A nanobody against a DUF1840 protein, one mutant at a time

The surface that this nanobody covered on its target, a DUF1840 domain-containing protein from Burkholderiales, was built mostly from strands and loops. It brought together both ends of the target sequence and a stretch in between, placing valines and a proline alongside polar and charged side chains. Nothing here was measured in an experiment: the structures and the outcomes were all computed predictions.

The target sequence was: MLYRFKSQASADVVMLEPSARHLLEIIGKRPGAPGVITVDQMPAAISALEAAVASEAKMANHGNHDAHAVEDHDARAEQEHVSLHQRVTPLLHMLKESHGEGKDIVWGT

The starting nanobody was: QLQLVESGGGLVQAGGSMRLSCAASRNIEYDNVGWHRQAPGKQRELVAKIIIEYTSYADSVKGRFTISRDNTKNTVYLQMNSLKVEDTAVYYCAATDYDVDRTYWGQGTQVTVSS

This is the structural model for those sequences.
Amino acid sequence: MLYRFKSQASADVVMLEPSARHLLEIIGKRPGAPGVITVDQMPAAISALEAAVASEAKMANHGNHDAHAVEDHDARAEQEHVSLHQRVTPLLHMLKESHGEGKDIVWGT
Amino acid sequence: QLQLVESGGGLVQAGGSMRLSCAASRNIEYDNVGWHRQAPGKQRELVAKIIIEYTSYADSVKGRFTISRDNTKNTVYLQMNSLKVEDTAVYYCAATDYDVDRTYWGQGTQVTVSS
Repeated sequence: MLYRFKSQASADVVMLEPSARHLLEIIGKRPGAPGVITVDQMPAAISALEAAVASEAKMANHGNHDAHAVEDHDARAEQEHVSLHQRVTPLLHMLKESHGEGKDIVWGT
Repeated sequence: QLQLVESGGGLVQAGGSMRLSCAASRNIEYDNVGWHRQAPGKQRELVAKIIIEYTSYADSVKGRFTISRDNTKNTVYLQMNSLKVEDTAVYYCAATDYDVDRTYWGQGTQVTVSS
């Protein structure tokens, strides 16, 4: 299932449901229902995503040194191991553009 | 296609109240629905908006105006209390349909506040 985020300020951002749910939970929005990020909410949403990326970078740096056994590789597991930084970048860009142009972001409509 | 029909405008004394209605031709719960107004010689300005559960208001009307929605009637309301002469304007209902990236406008309703 795909989530499609829409704003009059930018092109749509499309992502798979697990990624969308994760990002929505980080910014304090309820996944699984139609929703909106209003312009006034965008600074907090940007800060939350940036903080989560910074936190993941610290954990990945520590965990990569400890993860010595890469014994069970499959293409699906490796595709699912996309960093949070990579996953947030399109939505973070949309947030910054939408905030600058005063346009809300919606999904599930 | 989305059709919007405003009603409820007219003449009211300062300090009075008035309720505008915006009837839509389909459910608009997930549209960004706003009331805008344009006074003579001024730019059209957003007065209030509602989308899903979120509302917001222009500073000039906070505490006096309330936007609401009745999804069973596909209607958005603007309750205007403590009206002032400077609230005199044509009031327009607008709805943004994100599926087609288009904003639809009603024809407007005149509100005149006399002193």

Residue numbers ran sequentially along each chain, with no antibody numbering scheme. In the starting model, all three of the nanobody's binding loops, the CDRs, reached the target. In CDR1, Y30 lay against target P34 and T109, while N32 formed a hydrogen bond with target D104. In CDR2, K49 made a salt bridge to that same aspartate, I51 rested on target V36, and I52 covered target P34 and G35. Nearby, Y54 leaned on target V36 and T38 and hydrogen-bonded to target K29. In CDR3, T96 met target Q8, and Y98 sat against target K6 and V106.

Each mutant was made from the running best and compared with it, beginning with this starting design. Every mutation was in the nanobody.

1. K49D put an aspartate in place of the CDR2 lysine that paired with target D104. Predicted affinity fell steeply, and the starting design remained the running best. The mutant could not be placed on the target with any confidence. The likely reason was that an attraction between opposite charges had given way to a shorter, negative side chain facing another acid.

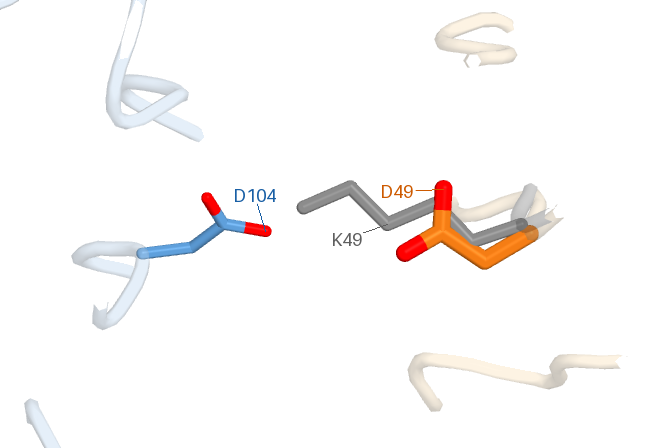
K49D is overlaid on the earlier pose beside target D104, with the old side chain in gray, the new one in orange and the target in blue. Here and below, any dashes link polar atoms that lie close in one sampled model; the text goes by what most predictions agree on, which may be fewer bonds.

2. D101K reversed a charge in CDR3, where the aspartate had only grazed target Q8. This mutant was predicted to bind far better and became the running best. The lysine formed a salt bridge with target D12 and hydrogen bonds to the backbone of target S7 and S10. Elsewhere in the loop, binder Y98 gained contact with target S7, and binder D99 paired with target K6. An amino group probably suited this patch of backbone oxygens and negative charge much better than a carboxylate had, and may have helped the rest of CDR3 settle.

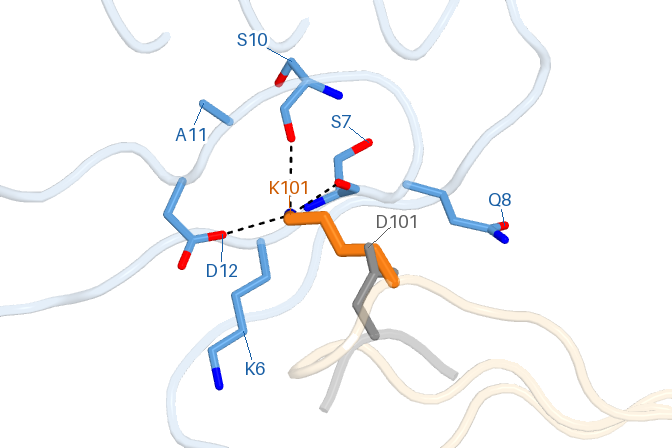
D101K is shown with target K6, S7, Q8, S10, A11 and D12.

3. K101R kept the positive charge but changed the group presented to target D12 and the backbone of target S7 and S10. The mutant scored far below the running best. Yet the arginine kept those same interactions, and the only loss was between binder Y98 and target S7, so the contacts hardly explained the size of the drop. Perhaps the broad guanidinium group fitted less comfortably than lysine's compact tip.

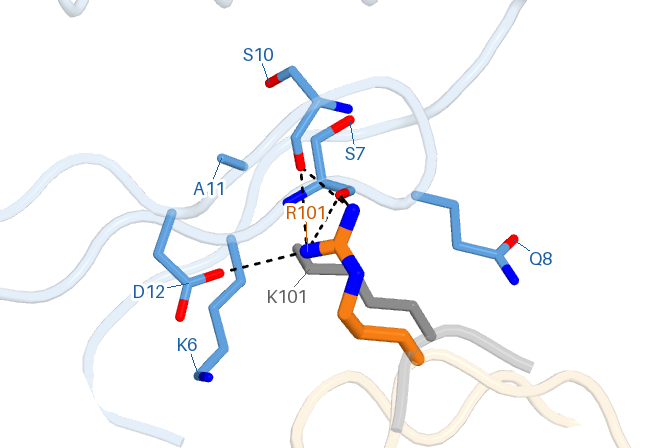
K101R appears among target K6, S7, Q8, S10, A11 and D12.

4. D99Y exchanged the CDR3 aspartate that formed a salt bridge with target K6 for a tyrosine. The mutation was predicted to be severely damaging, and no reliable binding arrangement emerged. A neutral ring could not reproduce the charge pairing, and its bulk may also have disturbed the loop.

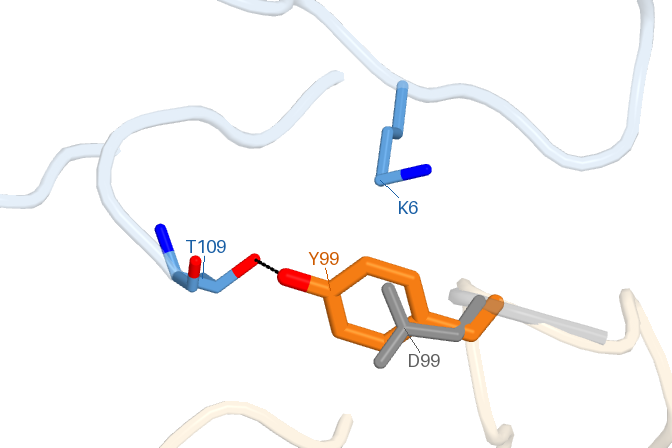
D99Y is drawn with target K6 and T109.

5. Y54T shortened the CDR2 side chain that lay across target V36 and T38. Predicted affinity was about the same, and the running best kept its tyrosine. The threonine made only glancing contact with those residues, which suggested that the ring's packing contributed little in this design. A contact could look convincing in a model and still be dispensable.

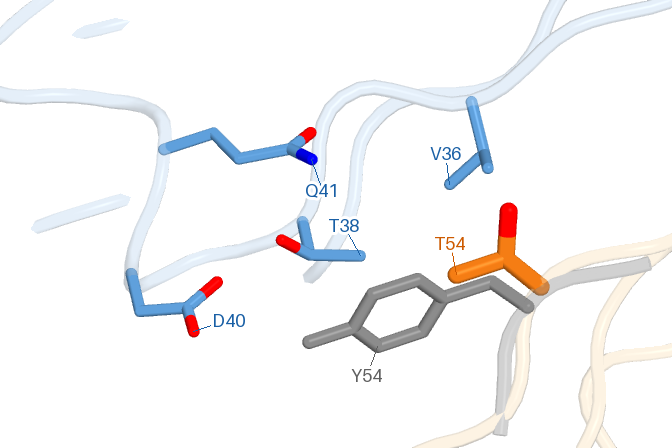
Y54T is seen beside target V36, T38, D40 and Q41.

6. I51K and K101L came together, replacing the isoleucine against target V36 and V106 and the lysine that held target D12 and the nearby backbone. The pair was predicted to bind far worse, with no dependable placement on the target. One mutation brought a charge to a hydrophobic patch, and the other removed a charge from a polar one. Either could have been enough, and their effects could not be separated.

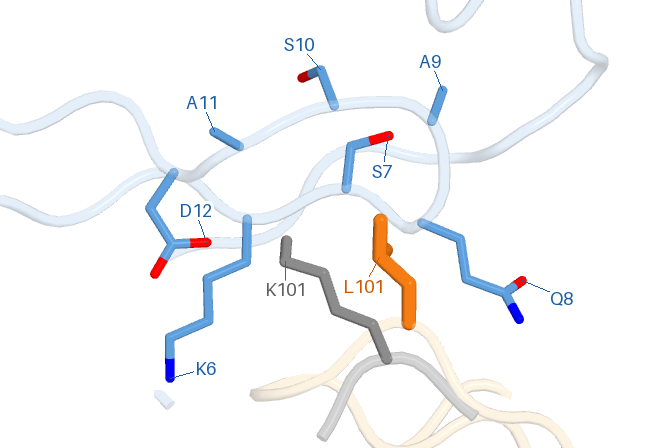
K101L is superimposed on the earlier pose with target K6, S7, Q8, A9, S10, A11 and D12.

7. D99Y and K101I put uncharged side chains at the CDR3 positions that paired with target K6 and D12, respectively. Predicted affinity was much lower, and the position of the nanobody was left uncertain. Losing the complementary charges was a plausible cause. However, D99Y had already been very costly alone, so this mutant said little about the isoleucine itself.

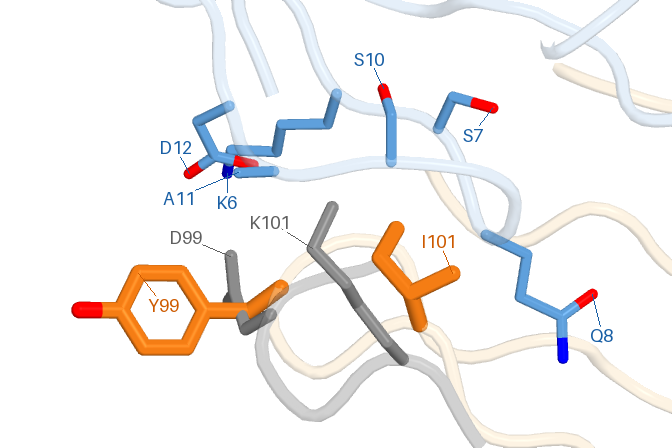
K101I and D99Y are laid onto the earlier pose near target K6, S7, Q8, S10, A11 and D12.

8. T103W introduced a tryptophan where a CDR3 threonine had hydrogen-bonded to target Q8. The result was a large fall in predicted affinity. The tryptophan still made a hydrogen bond to that glutamine, and binder Y98 gained contact with it too, so the contacts did not account for the outcome. One possibility was that the small, branched threonine supported a loop shape that the large indole did not.

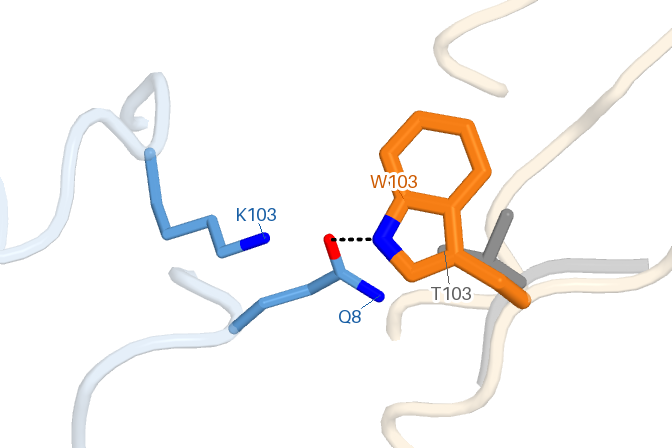
T103W in the nanobody is shown with target Q8 and K103.

9. D31F swapped an acid for an aromatic ring at a CDR1 position with no lasting target contact. The mutation was predicted to be tolerated, scoring about level with the running best, and was not carried forward. The phenylalanine found no steady partner either. Even so drastic a chemical change probably mattered little because it lay outside the interface.

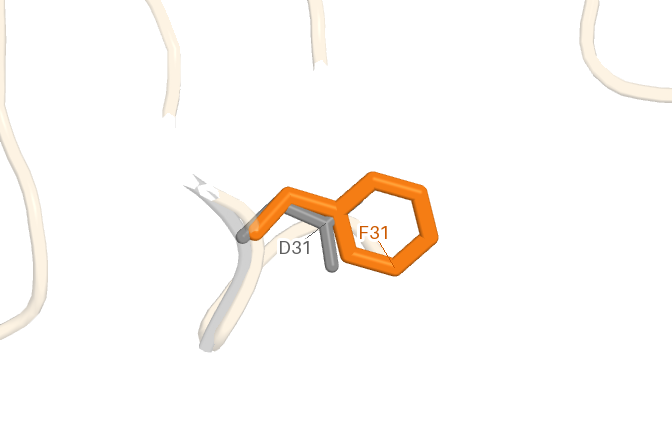
D31F is pictured with no target residue near enough to draw.

10. Y98V and K101T reduced two CDR3 side chains: the tyrosine against target K6, S7 and V106, and the lysine engaged with target S7, S10 and D12. This mutant scored below the running best. It was modelled in a different pose, with binder V98 against the target's A51 and S55 and binder T101 making no consistent contact. Together, the mutations had apparently removed too much of what held CDR3 at its original site.

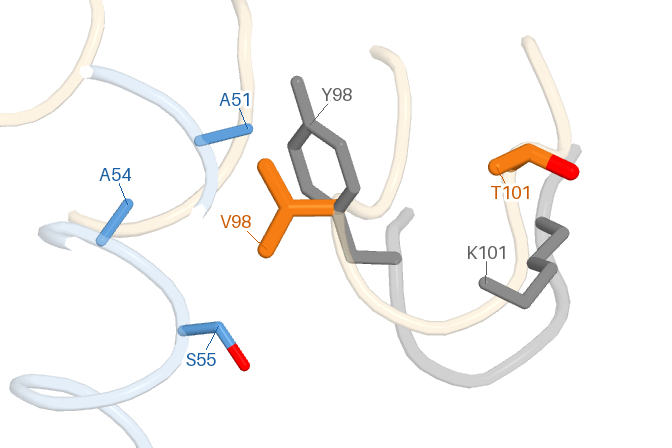
Y98V and K101T appear with target A51, A54 and S55, with the earlier nanobody overlaid on the new pose.

11. T103Q offered a longer polar side chain in place of the threonine hydrogen-bonded to target Q8. Predicted affinity fell. The new glutamine only brushed target Q8, and the hydrogen bond was gone. Taken with the tryptophan mutant, this suggested that the position depended on threonine's compact shape, beyond a simple ability to form hydrogen bonds.

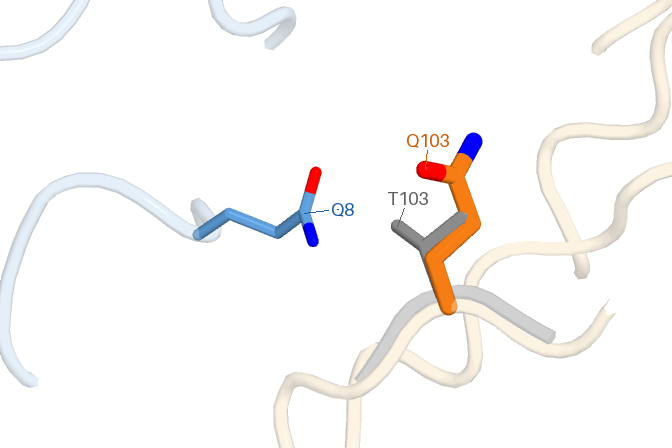
T103Q is drawn next to target Q8.

12. Y30H and Y98R replaced the CDR1 tyrosine on target P34 and T109 and the CDR3 tyrosine on target K6, S7 and V106. The combination was predicted to be highly damaging and yielded no trustworthy pose. Arginine would have brought positive charge close to target K6, while histidine offered the target's proline a smaller, more polar ring. Both were reasonable suspects, but neither was tried alone.

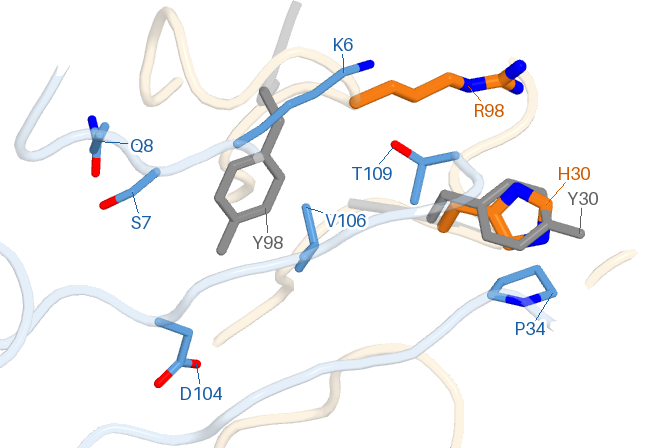
Y98R and Y30H are set onto the earlier pose with target K6, S7, Q8, P34, D104, V106 and T109.

13. Y98D changed only the tyrosine lying against target K6, S7 and V106. This mutant was predicted to bind much worse, and the modelling did not settle on a convincing complex. Although an acid might seem a natural partner for a lysine, it would also have sat near target D104. More broadly, the site probably needed a wide nonpolar face against the target's valine and the carbon chain of its lysine.

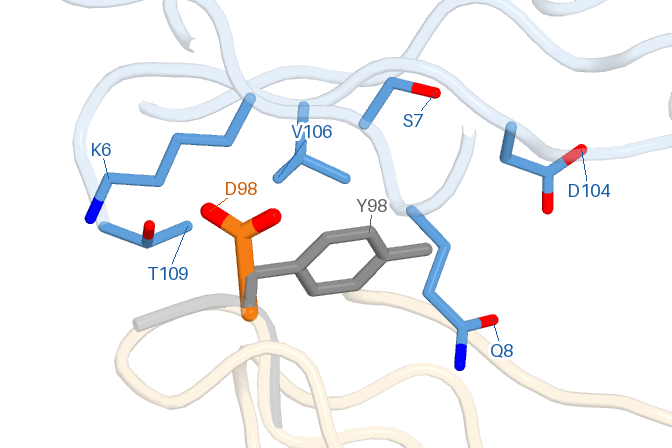
Y98D is overlaid on the earlier pose among target K6, S7, Q8, D104, V106 and T109.

14. Y30D made the same substitution in CDR1, where the ring touched target P34 and T109. Predicted affinity was lower than for the running best. The aspartate still reached target T109 but lost target P34. Aromatic rings often stack well on proline, and a short, charged side chain was likely a poor substitute.

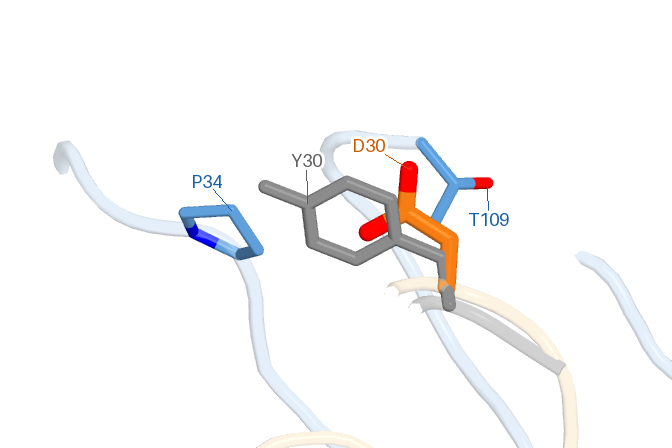
Y30D is seen with target P34 and T109.

15. Y98F removed just the hydroxyl from the ring that met target K6, S7 and V106. Predicted affinity rose, and this mutant, carrying D101K as well, became the running best. The phenylalanine kept those contacts and added target D104, while binder K101 came to rest against target Q8. The ring thus seemed to be the useful part of the tyrosine. The hydroxyl may have cost something to bury without a good hydrogen-bonding partner.

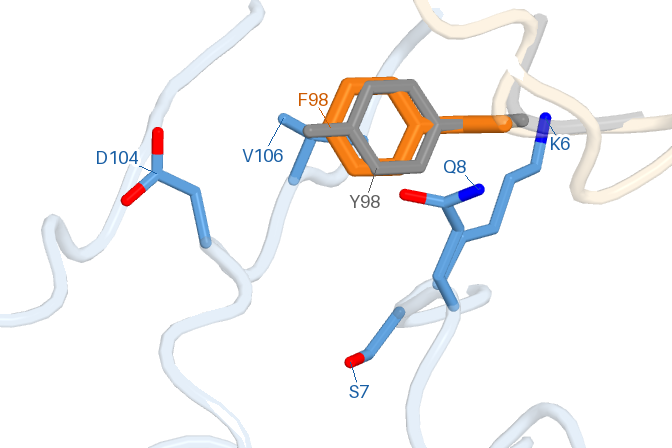
Y98F is shown amid target K6, S7, Q8, D104 and V106.

16. I52F and T96Y placed aromatic rings at the CDR2 isoleucine on target P34 and G35 and the CDR3 threonine that both touched and hydrogen-bonded to target Q8. The mutant scored above the running best and took its place. Binder F52 extended the old contacts to target V36 and T109, while binder Y96 lay against target Q8 without the hydrogen bond. Around them, binder I51 shifted from target V106 to D104, binder F98 lost target D104, and binder K101 lost its bond to the backbone of target S7. Broader packing may have outweighed the losses, although neither mutation could be credited separately.

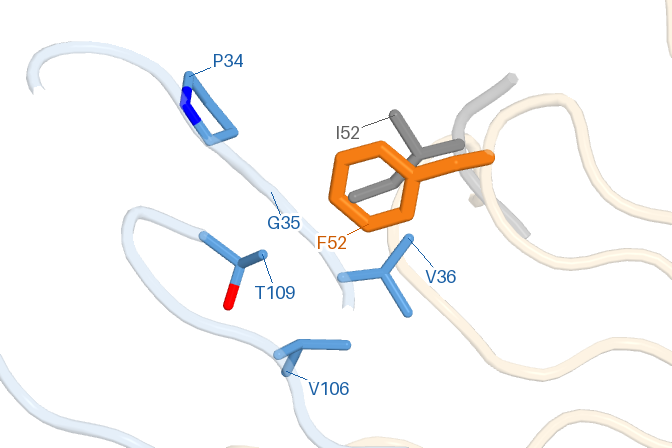
I52F appears with target P34, G35, V36, V106 and T109.

17. F52W enlarged the ring that now covered target P34, G35, V36 and T109. Predicted affinity fell sharply. The tryptophan kept the rest of that patch but lost target T109, and a hydrogen bond that binder Y54 made to target Q41 in the running best also disappeared. The indole was probably too large to sit as phenylalanine had, and may have nudged CDR2 out of position.

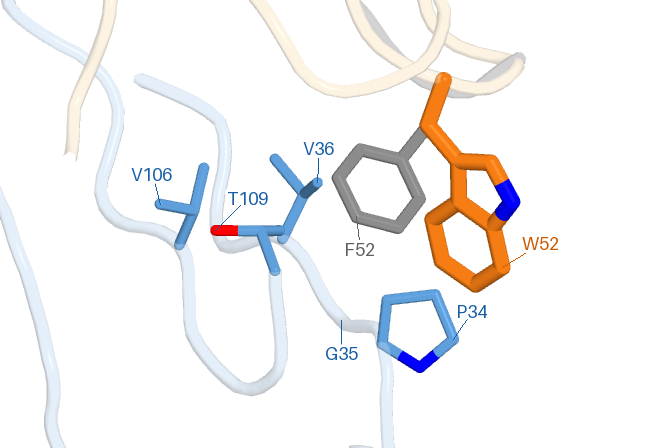
F52W is drawn against target P34, G35, V36, V106 and T109.

18. I51V and F98Y trimmed the isoleucine touching target V36 and D104 and restored the hydroxyl to the ring on target K6, S7 and V106. Together they were predicted to bind worse. Binder V51 retained only target V36, binder Y98 lacked the contact with target S7, and binder Y54 lost its hydrogen bond to target Q41. The earlier comparison at position 98 suggested that the hydroxyl bore some of the cost, but the valine's share was unresolved.

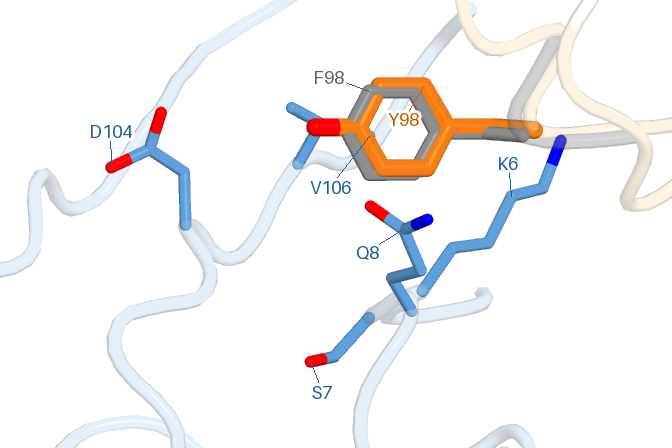
F98Y is pictured with target K6, S7, Q8, D104 and V106.

19. I51Y put a tyrosine in place of that same isoleucine against target V36 and D104. The mutant scored far below the running best, and no binding pose could be assigned with confidence. A long, rigid ring probably could not be accommodated where the branched aliphatic side chain had fitted.

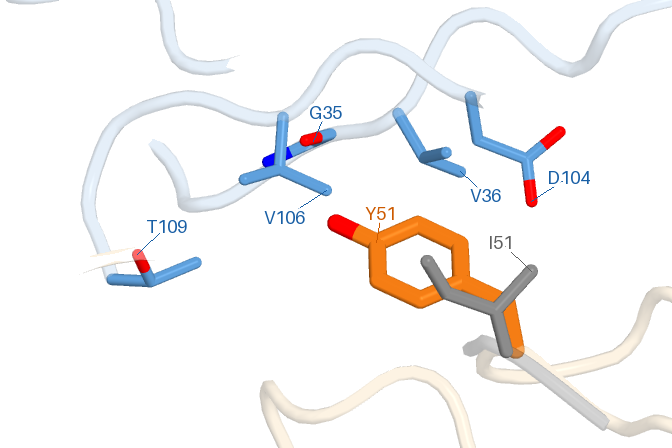
I51Y is superimposed on the earlier pose with target G35, V36, D104, V106 and T109.

The best design overall was mutant 16, which carried I52F, T96Y, Y98F and D101K. It was predicted to bind far better than the starting nanobody, and its interface was modelled with confidence.

Its sequence was: QLQLVESGGGLVQAGGSMRLSCAASRNIEYDNVGWHRQAPGKQRELVAKIIFEYTSYADSVKGRFTISRDNTKNTVYLQMNSLKVEDTAVYYCAAYDFDVKRTYWGQGTQVTVSS

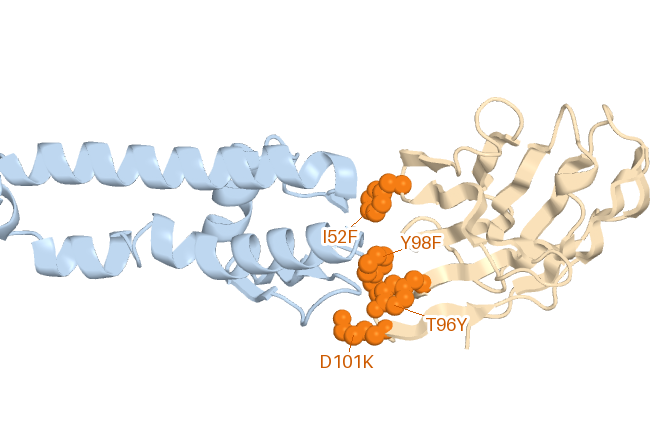
The whole final complex is shown with the target in pale blue, the nanobody in pale orange and the side chains that differ from the start as orange spheres.

So what did this target want from a binder? The predictions first favored well-placed complementary charges: binder K49 opposite target D104, binder D99 opposite target K6, and binder K101 opposite target D12. Lysine at position 101 gave the one large gain in predicted affinity, and charge alone appeared insufficient there, since arginine fared far worse.

Alongside those charges, the predictions favored packing residues of the right size. In the binder, that meant phenylalanine at 98 against target K6 and V106, tyrosine at 30 against target P34, and isoleucine at 51 against target V36. Binder F52 and Y96 were favored as a pair, one over target P34 to V36 and the other on target Q8. A compact threonine was preferred at binder position 103, whereas positions 31 and 54 each tolerated the one substitution tried.

The predictions argued against removing or reversing the paired charges, putting charged side chains at the packing positions, and adding bulk with tyrosine at 51 or tryptophan at 52 or 103. Several of the disfavored mutants kept nearly all their contacts, which suggested that the shape of a side chain mattered as well as the partners it could reach.